# Sequential edits to a nanobody (VHH) modelled against a DUF4926 domain-containing protein from Desulfoluna

The target is a DUF4926 domain-containing protein from Desulfoluna, and the binder is a nanobody. Every structure and outcome below is computed by a structure prediction model; none has been checked at the bench. Residues are numbered sequentially along each chain.

Target sequence: MGCIERYFKLRRGDIVFVKYTFEALDNLLVVTTVNRDRDIIVLRIAPGCEDEVERVLESFEGTVCLEEIEAPDFHESR

Starting nanobody sequence, the first parent sequence: QVQLVETGGGLVQPGGSLRLSCTASGFFKSINIFTWYRQAPGKQRELVAVIISGLGATNYTDSVRGRFTISRDNTKNMVYLQMNSLKPEDTAVYYCNVNKPDSWGQGTQVTVSS

Predicted complex (target, then binder):
Amino acid sequence: MGCIERYFKLRRGDIVFVKYTFEALDNLLVVTTVNRDRDIIVLRIAPGCEDEVERVLESFEGTVCLEEIEAPDFHESR
Amino acid sequence: QVQLVETGGGLVQPGGSLRLSCTASGFFKSINIFTWYRQAPGKQRELVAVIISGLGATNYTDSVRGRFTISRDNTKNMVYLQMNSLKPEDTAVYYCNVNKPDSWGQGTQVTVSS
Repeated sequence: MGCIERYFKLRRGDIVFVKYTFEALDNLLVVTTVNRDRDIIVLRIAPGCEDEVERVLESFEGTVCLEEIEAPDFHESR
Repeated sequence: QVQLVETGGGLVQPGGSLRLSCTASGFFKSINIFTWYRQAPGKQRELVAVIISGLGATNYTDSVRGRFTISRDNTKNMVYLQMNSLKPEDTAVYYCNVNKPDSWGQGTQVTVSS
């Protein structure tokens, strides 16, 4: 089984905080911005690290608006 | 409810060092994210450093990387910002934040001036 990918849409004001936080977790995941507006991120989560990443996501609840979305079609690149 | 109190600010010469402390009162059972922010006169508040409690992972804004170190003492509910090689552009009020519950301290002034 390969890496698990989870996609999130953020408010512009939260992007820096969220990215700096997830970038600190480079042993668990890789975070990248996936669209031109830089308000959608993908977390590529290492196998076996899913629960730890979920705990971090839960720490944002009520503080940062993280909307999990389905994987984009990437049609913007066409 | 969580209360945060920053200490350790002051006046220091360029090239000097200061250690800021953030005392957190309250209890944290889950992963919390502690952040140091700063706000210089005439500027918007900016992120300086982050530490993810429980995991020990850290990150920094580029302007302080290699000079500042964020750390946590789990036994005392303390978060620190060790600031070395201070520059005049580091002059600001420094704020400690925790994200859950979203709480801020009152800030501590750091002034770097010759």

## Round 1: p.Asn99Tyr

Asn99 sits in CDR3 of the binder. Its side chain hydrogen-bonds to the backbone of target Ser59, while its own backbone hydrogen-bonds to target Thr63. The edit replaces this small polar residue with a large aromatic one.

Predicted affinity falls sharply, and the parent sequence stays as it was. The model finds no placement of the Tyr99 variant that it trusts, so there are no new contacts to interpret. A plausible reason is size: tyrosine is much bulkier than the asparagine that fits here.

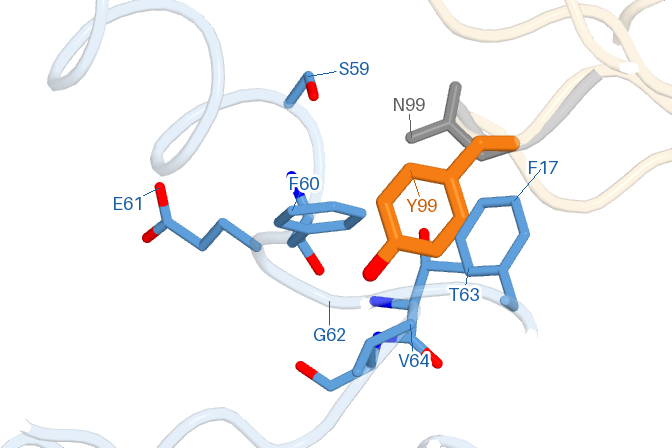
Close-up of p.Asn99Tyr, the variant laid onto the earlier design's pose, with the old side chain in gray, the new one in orange and target residues including Ser59, Phe60 and Thr63 in blue. Only one of the repeated predictions is pictured each time, with dashes for its possible hydrogen bonds; the text goes by what most predictions agree on, which may be fewer bonds.

## Round 2: p.Lys100Gly

Next to Asn99 in CDR3, Lys100 hydrogen-bonds through its side chain to the backbone of target Glu58 and rests against target Ser59. The edit removes the side chain altogether.

The variant outperforms the parent sequence in silico and replaces it, so Gly100 is carried forward. Gly100 itself makes only slight contact with target Phe17, Thr63 and Val64. Elsewhere, binder Lys29 in CDR1 now hydrogen-bonds to the backbone of target Ser59 and Glu61 and packs against Ser59, while Asn99 gives up its side-chain hydrogen bond to Ser59. Removing one long, charged side chain may make room for another, with Lys29 taking over the polar role.

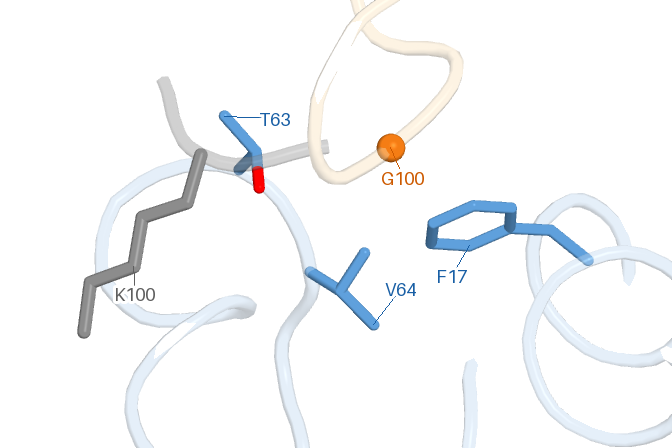
Close-up of p.Lys100Gly, the old binder laid onto the new pose, with target Phe17, Thr63 and Val64.

## Round 3: p.Ile31Val with p.Leu55Ile

Two aliphatic residues change together. Ile31, in CDR1, lies against target Arg55; Leu55, in CDR2, lies against target Glu52. Each is exchanged for another branched aliphatic residue.

Predicted affinity is essentially unchanged, and neither edit is kept. Val31 touches target Arg55 and Val56, and Ile55 touches target Leu25 and Glu52. Such similar side chains probably offer the target much the same greasy surface.

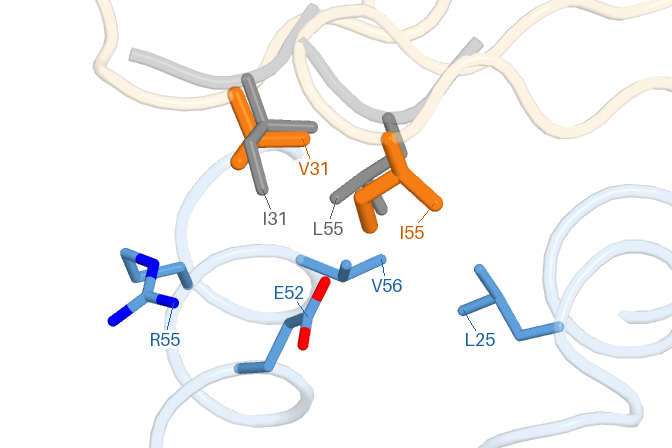
Close-up of p.Leu55Ile and p.Ile31Val, with target Leu25, Glu52, Arg55 and Val56.

## Round 4: p.Leu55Trp

Position 55 is edited again, this time alone. The parent Leu55 still reaches only target Glu52, and the edit installs the largest aromatic side chain.

The variant performs level with the parent sequence in silico, which is retained. Trp55 spreads over target Leu25, Leu28, Glu52 and Val56, a clear increase in contact. The contacts do not explain why this brings no predicted benefit.

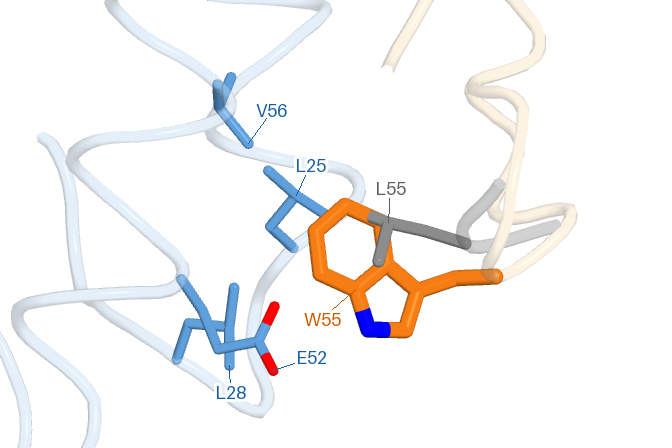
Close-up of p.Leu55Trp, with target Leu25, Leu28, Glu52 and Val56.

## Round 5: p.Ile33Val

Ile33, in CDR1, packs against target Phe17, Thr21, Ser59 and Phe60. Valine keeps the aliphatic character but is one carbon shorter.

Predicted affinity holds steady, and Ile33 remains in the parent sequence. Val33 keeps target Phe17 and Thr21 but loses Ser59 and Phe60. The two retained contacts may be enough to hold this hydrophobic spot.

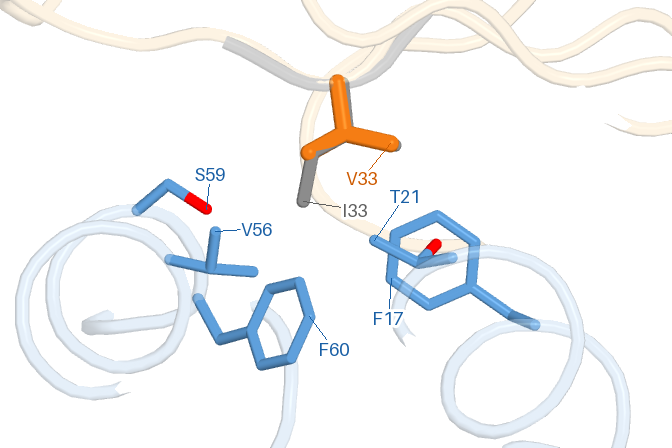
Close-up of p.Ile33Val, with target Phe17, Thr21, Val56, Ser59 and Phe60.

## Round 6: p.Leu55Tyr

In CDR2, Leu55 again gives way to an aromatic residue, now one with a hydroxyl group. The old side chain packs only against target Glu52.

There is no meaningful change in predicted affinity, and the edit is not carried forward. Tyr55 packs on target Leu25, Glu52 and Val56 and hydrogen-bonds to Glu52. Binder Ile31 picks up target Val56 and Ser59, whereas Asn99 loses its packing on Ser59. That loss may offset some of the gains, though the contacts do not settle the matter.

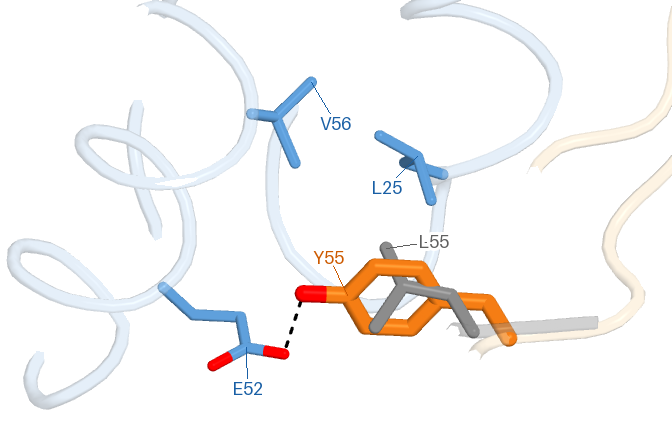
Close-up of p.Leu55Tyr, with target Leu25, Glu52 and Val56.

## Round 7: p.Ile31Pro with p.Thr58Met

Ile31 in CDR1 packs against target Arg55, while Thr58 in CDR2 makes only glancing contact with target Ala24. The first becomes a rigid proline, the second a longer, greasier methionine.

The pair underperforms the parent sequence in silico, and both edits are dropped. Pro31 trades target Arg55 for Val56, Met58 touches Ala24 as lightly as threonine did, and Asn99 no longer packs on Ser59. Proline's stiffness could disturb the CDR1 loop, but the round does not separate the two edits.

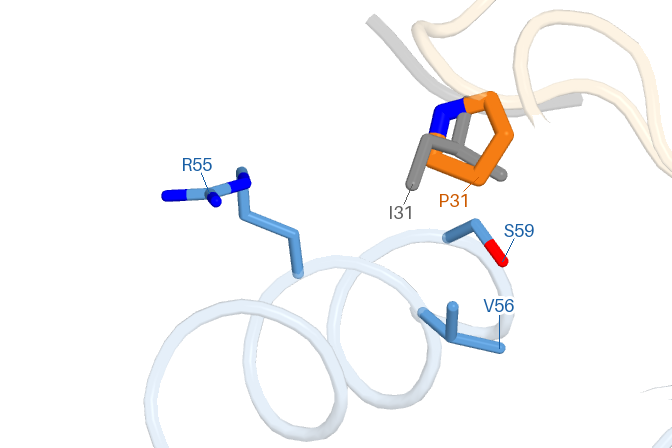
Close-up of p.Ile31Pro, with target Arg55, Val56 and Ser59.

## Round 8: p.Val50Leu with p.Leu55Phe

Both edits fall in CDR2. Val50 packs on target Tyr20, and Leu55 packs on target Glu52. Position 50 gains a slightly longer aliphatic chain, and position 55 gains an aromatic ring without a polar group.

Predicted affinity rises, and both edits enter the parent sequence. Leu50 covers target Tyr20 and Thr21; Phe55 covers target Leu25, Leu28, Glu52 and Val56. Ile31 gains Val56, while Ile33 loses Ser59. Fuller hydrophobic coverage is a reasonable explanation, but the credit belongs to the pair. Tryptophan and tyrosine at position 55, tried without Leu50, brought no change.

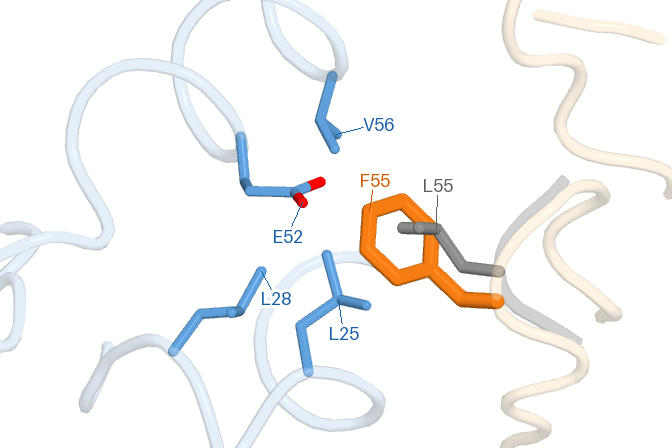
Close-up of p.Leu55Phe, with target Leu25, Leu28, Glu52 and Val56.

## Round 9: p.Ile33Phe

Back in CDR1, Ile33 now packs on target Phe17, Thr21 and Phe60. The edit puts a bulky aromatic ring among them.

The variant underperforms by a wide margin in silico, so Ile33 stays. Phe33 actually touches more of the target: Phe17, Thr21, Val56, Ser59 and Phe60. Around it, binder Thr35 and Leu50 move onto Phe17, and Asn99 shifts its packing from Ser59 to Thr63, where Asp102 loses contact. The ring is probably too large for this site and disturbs its neighbours, which shows that more contacts need not mean a better prediction.

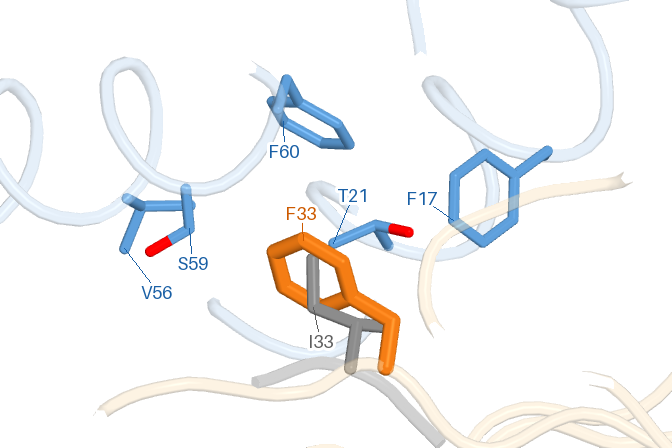
Close-up of p.Ile33Phe, with target Phe17, Thr21, Val56, Ser59 and Phe60.

## Round 10: p.Ile52Ser

Ile52, in CDR2, packs on target Thr21 and Leu25. Serine is both smaller and polar.

Predicted affinity drops steeply, and the parent sequence is unchanged. Ser52 holds no lasting contact with the target, and binder Ile31 and Ile33 also lose Val56 and Phe60 respectively. Serine is likely too short and too polar to replace the greasy contact with Leu25.

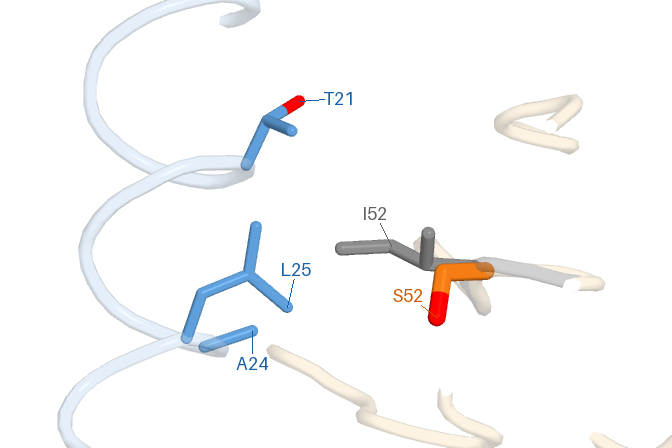
Close-up of p.Ile52Ser, with target Thr21, Ala24 and Leu25.

## Round 11: p.Leu50Phe with p.Asn59Trp

Two CDR2 residues change to aromatics. Leu50 packs on target Tyr20 and Thr21. Asn59 packs on Tyr20, and its side chain hydrogen-bonds both to the Tyr20 backbone and to target Glu23.

The double variant falls far behind the parent sequence in silico and is set aside. Phe50 adds target Ala24 to its contacts, but Trp59 retains only packing on Tyr20. Binder Leu47 loses Val16 and Tyr20, and Ile52 loses Thr21. The missing hydrogen bonds and the added bulk may both contribute; the round cannot apportion the blame.

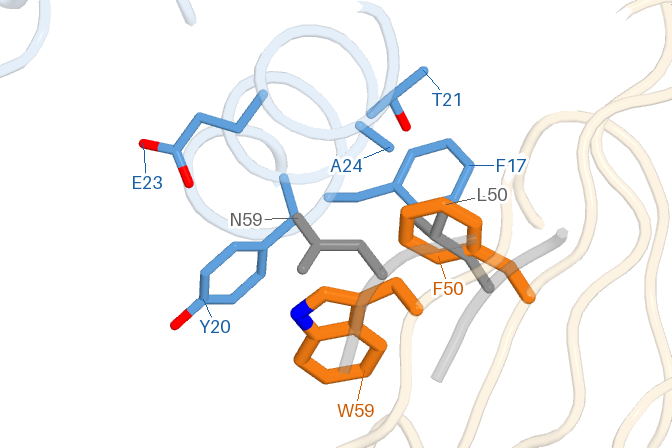
Close-up of p.Leu50Phe and p.Asn59Trp, with target Phe17, Tyr20, Thr21, Glu23 and Ala24.

## Round 12: p.Phe55Ile with p.Gly100Val

Phe55 in CDR2 spans target Leu25, Leu28, Glu52 and Val56. Gly100 in CDR3 only grazes target Phe17, Thr63 and Val64. Both become branched aliphatic residues.

Predicted affinity falls, and neither edit is adopted. Ile55 keeps only target Leu25, and Val100 makes slight contact with Thr63 alone. Asn99 regains its side-chain hydrogen bond to the Ser59 backbone but loses its packing there. Reduced coverage by position 55 is one likely factor, though Val100 could matter too.

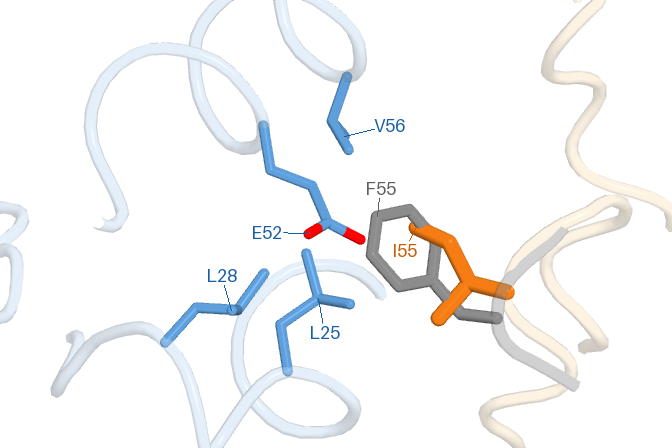
Close-up of p.Phe55Ile, with target Leu25, Leu28, Glu52 and Val56.

## Round 13: p.Leu50Tyr

Leu50 is edited alone here. It packs on target Tyr20 and Thr21 from CDR2, and tyrosine brings a ring and a hydroxyl group.

The result is a large fall in predicted affinity, and Leu50 remains. The model offers no reliable placement, so the contacts of Tyr50 cannot be read. Excess size is the simplest inference.

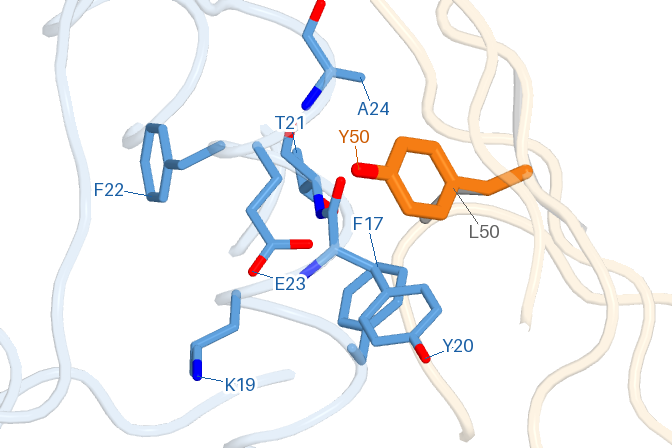
Close-up of p.Leu50Tyr, the variant laid onto the earlier design's pose, with target residues including Phe17, Tyr20, Thr21 and Ala24.

## Round 14: p.Thr35Val

Thr35, in CDR1, lightly touches target Phe17. Valine has a similar size and shape but no hydroxyl group.

In silico the variant matches the parent sequence, which is kept. Val35 now packs properly on Phe17. The gain is a single hydrophobic contact, perhaps too small to register.

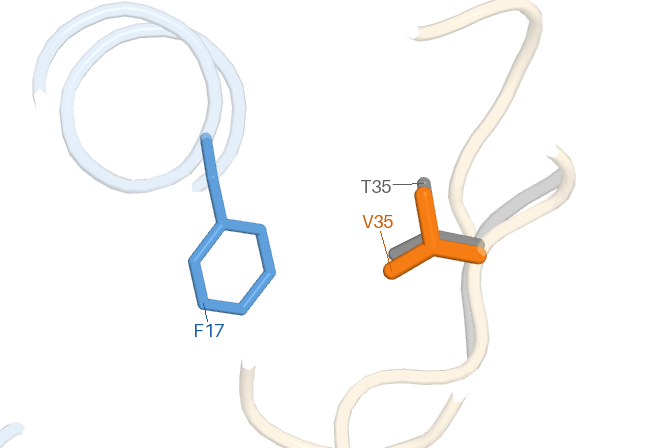
Close-up of p.Thr35Val, with target Phe17.

## Round 15: p.Ile33Val

This edit returns in the newer parent sequence, where Ile33 packs on target Phe17, Thr21 and Phe60.

Predicted affinity again stays about level, and isoleucine is retained. Val33 keeps Phe17 and Thr21 and loses Phe60. As before, a slightly smaller aliphatic side chain seems sufficient.

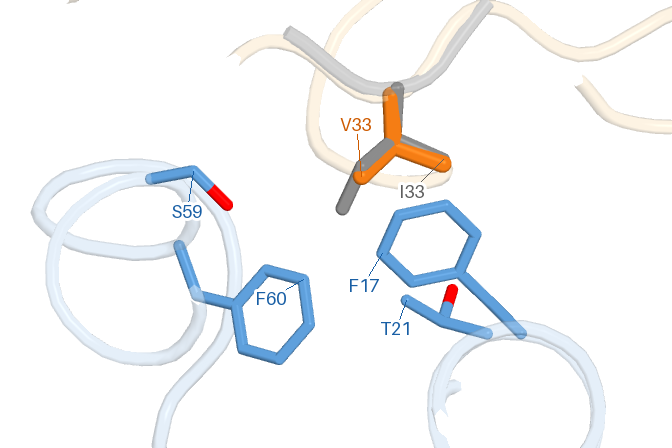
Close-up of p.Ile33Val, with target Phe17, Thr21, Ser59 and Phe60.

## Round 16: p.Leu50His with p.Asp102Pro

Leu50 in CDR2 packs on target Tyr20 and Thr21; Asp102 in CDR3 packs on target Thr63. They become a polar aromatic residue and a rigid one.

This pair greatly underperforms the parent sequence in silico, and neither edit is kept. His50 retains both packing contacts and adds a side-chain hydrogen bond to the Tyr20 backbone, while Pro102 only skims Gly62 and Thr63. Lys29 gains a hydrogen bond to the Glu58 backbone, but Asn59 loses its bond to Glu23. That lost bond may contribute, yet the contacts do not account for so large a fall.

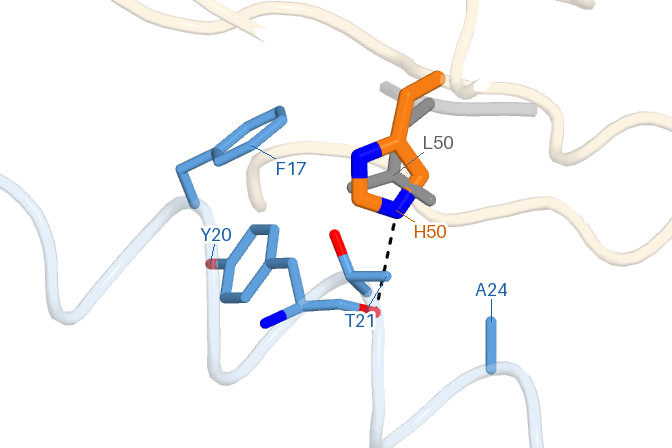
Close-up of p.Leu50His, with target Phe17, Tyr20, Thr21 and Ala24.

## Round 17: p.Ala57Tyr

Ala57, in CDR2, packs its small side chain on target Ala24. The edit replaces it with a large aromatic residue.

Predicted affinity falls, and Ala57 stays. Tyr57 packs on target Ala24 and Leu25 and hydrogen-bonds to target Asn27, but Phe55 loses both Leu25 and Leu28. The new ring probably competes with Phe55 for the same greasy patch.

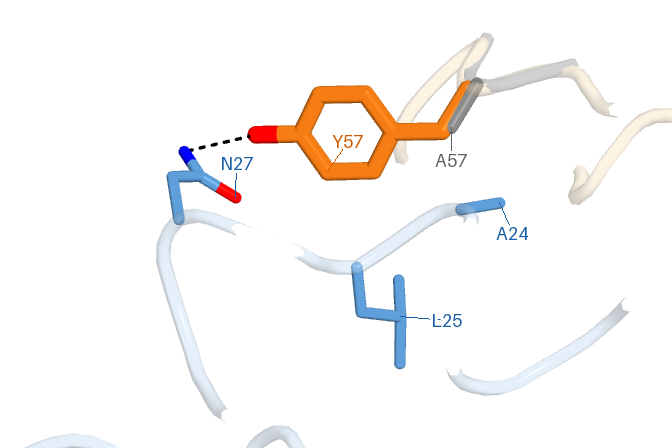
Close-up of p.Ala57Tyr, with target Ala24, Leu25 and Asn27.

## Round 18: p.Pro101Ser

Pro101, in CDR3, packs on target Phe17. Serine is smaller, polar and more flexible.

The variant outperforms the parent sequence in silico, and Ser101 is carried forward. Ser101 packs on target Thr63 instead of Phe17, while Ile31 loses Val56 and Asp102 loses Thr63. The contacts alone do not explain the rise; a less rigid CDR3 is one possibility.

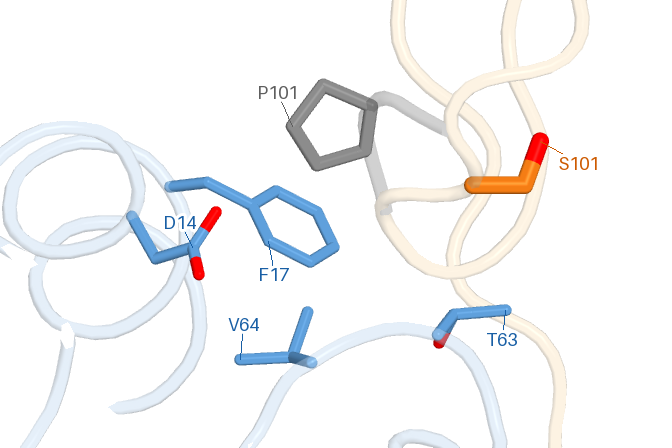
Close-up of p.Pro101Ser, with target Asp14, Phe17, Thr63 and Val64.

## The final sequence

The best design overall carries p.Lys100Gly, p.Val50Leu, p.Leu55Phe and p.Pro101Ser, and its predicted affinity is far above that of the starting nanobody.

Final nanobody sequence: QVQLVETGGGLVQPGGSLRLSCTASGFFKSINIFTWYRQAPGKQRELVALIISGFGATNYTDSVRGRFTISRDNTKNMVYLQMNSLKPEDTAVYYCNVNGSDSWGQGTQVTVSS

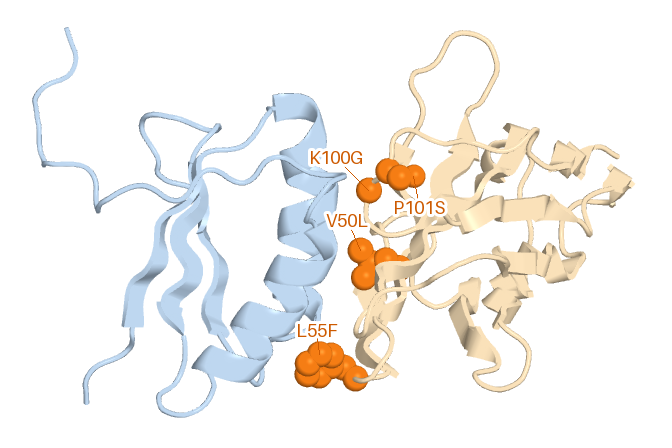
The whole final complex, with the target in pale blue, the binder in pale orange and the side chains that differ from the start as orange spheres.

## What this target wants from a binder

The predictions favor a hydrophobic centre framed by a few polar contacts. Binder positions 33 and 52 face target Phe17, Thr21, Leu25 and Phe60, and call for mid-sized aliphatic side chains: valine serves as well as isoleucine at 33, but phenylalanine there and serine at 52 are costly. At position 50, leucine over target Tyr20 and Thr21 belongs to a favorable pair. Tyrosine is strongly disfavored, and phenylalanine and histidine appear only in failing pairs.

Position 55 accepts several hydrophobic residues. Phenylalanine, over target Leu25, Leu28 and Val56, is favored alongside Leu50, though its own share is unproven. Position 57 should stay small so that it leaves Phe55 its place.

Around the edge, Asn59 serves target Tyr20 and Glu23, and Asn99 serves Ser59 and Thr63. Tyrosine at 99 is clearly unfavorable; the case against tryptophan at 59 is confounded by its partner edit. In CDR3, glycine at 100 and serine at 101 are favored over lysine and proline. Lys29 then supplies polar contacts to the backbone of Ser59 and Glu61, although that position was never edited.

The main thing to avoid is bulk in tight places, even when it adds contacts.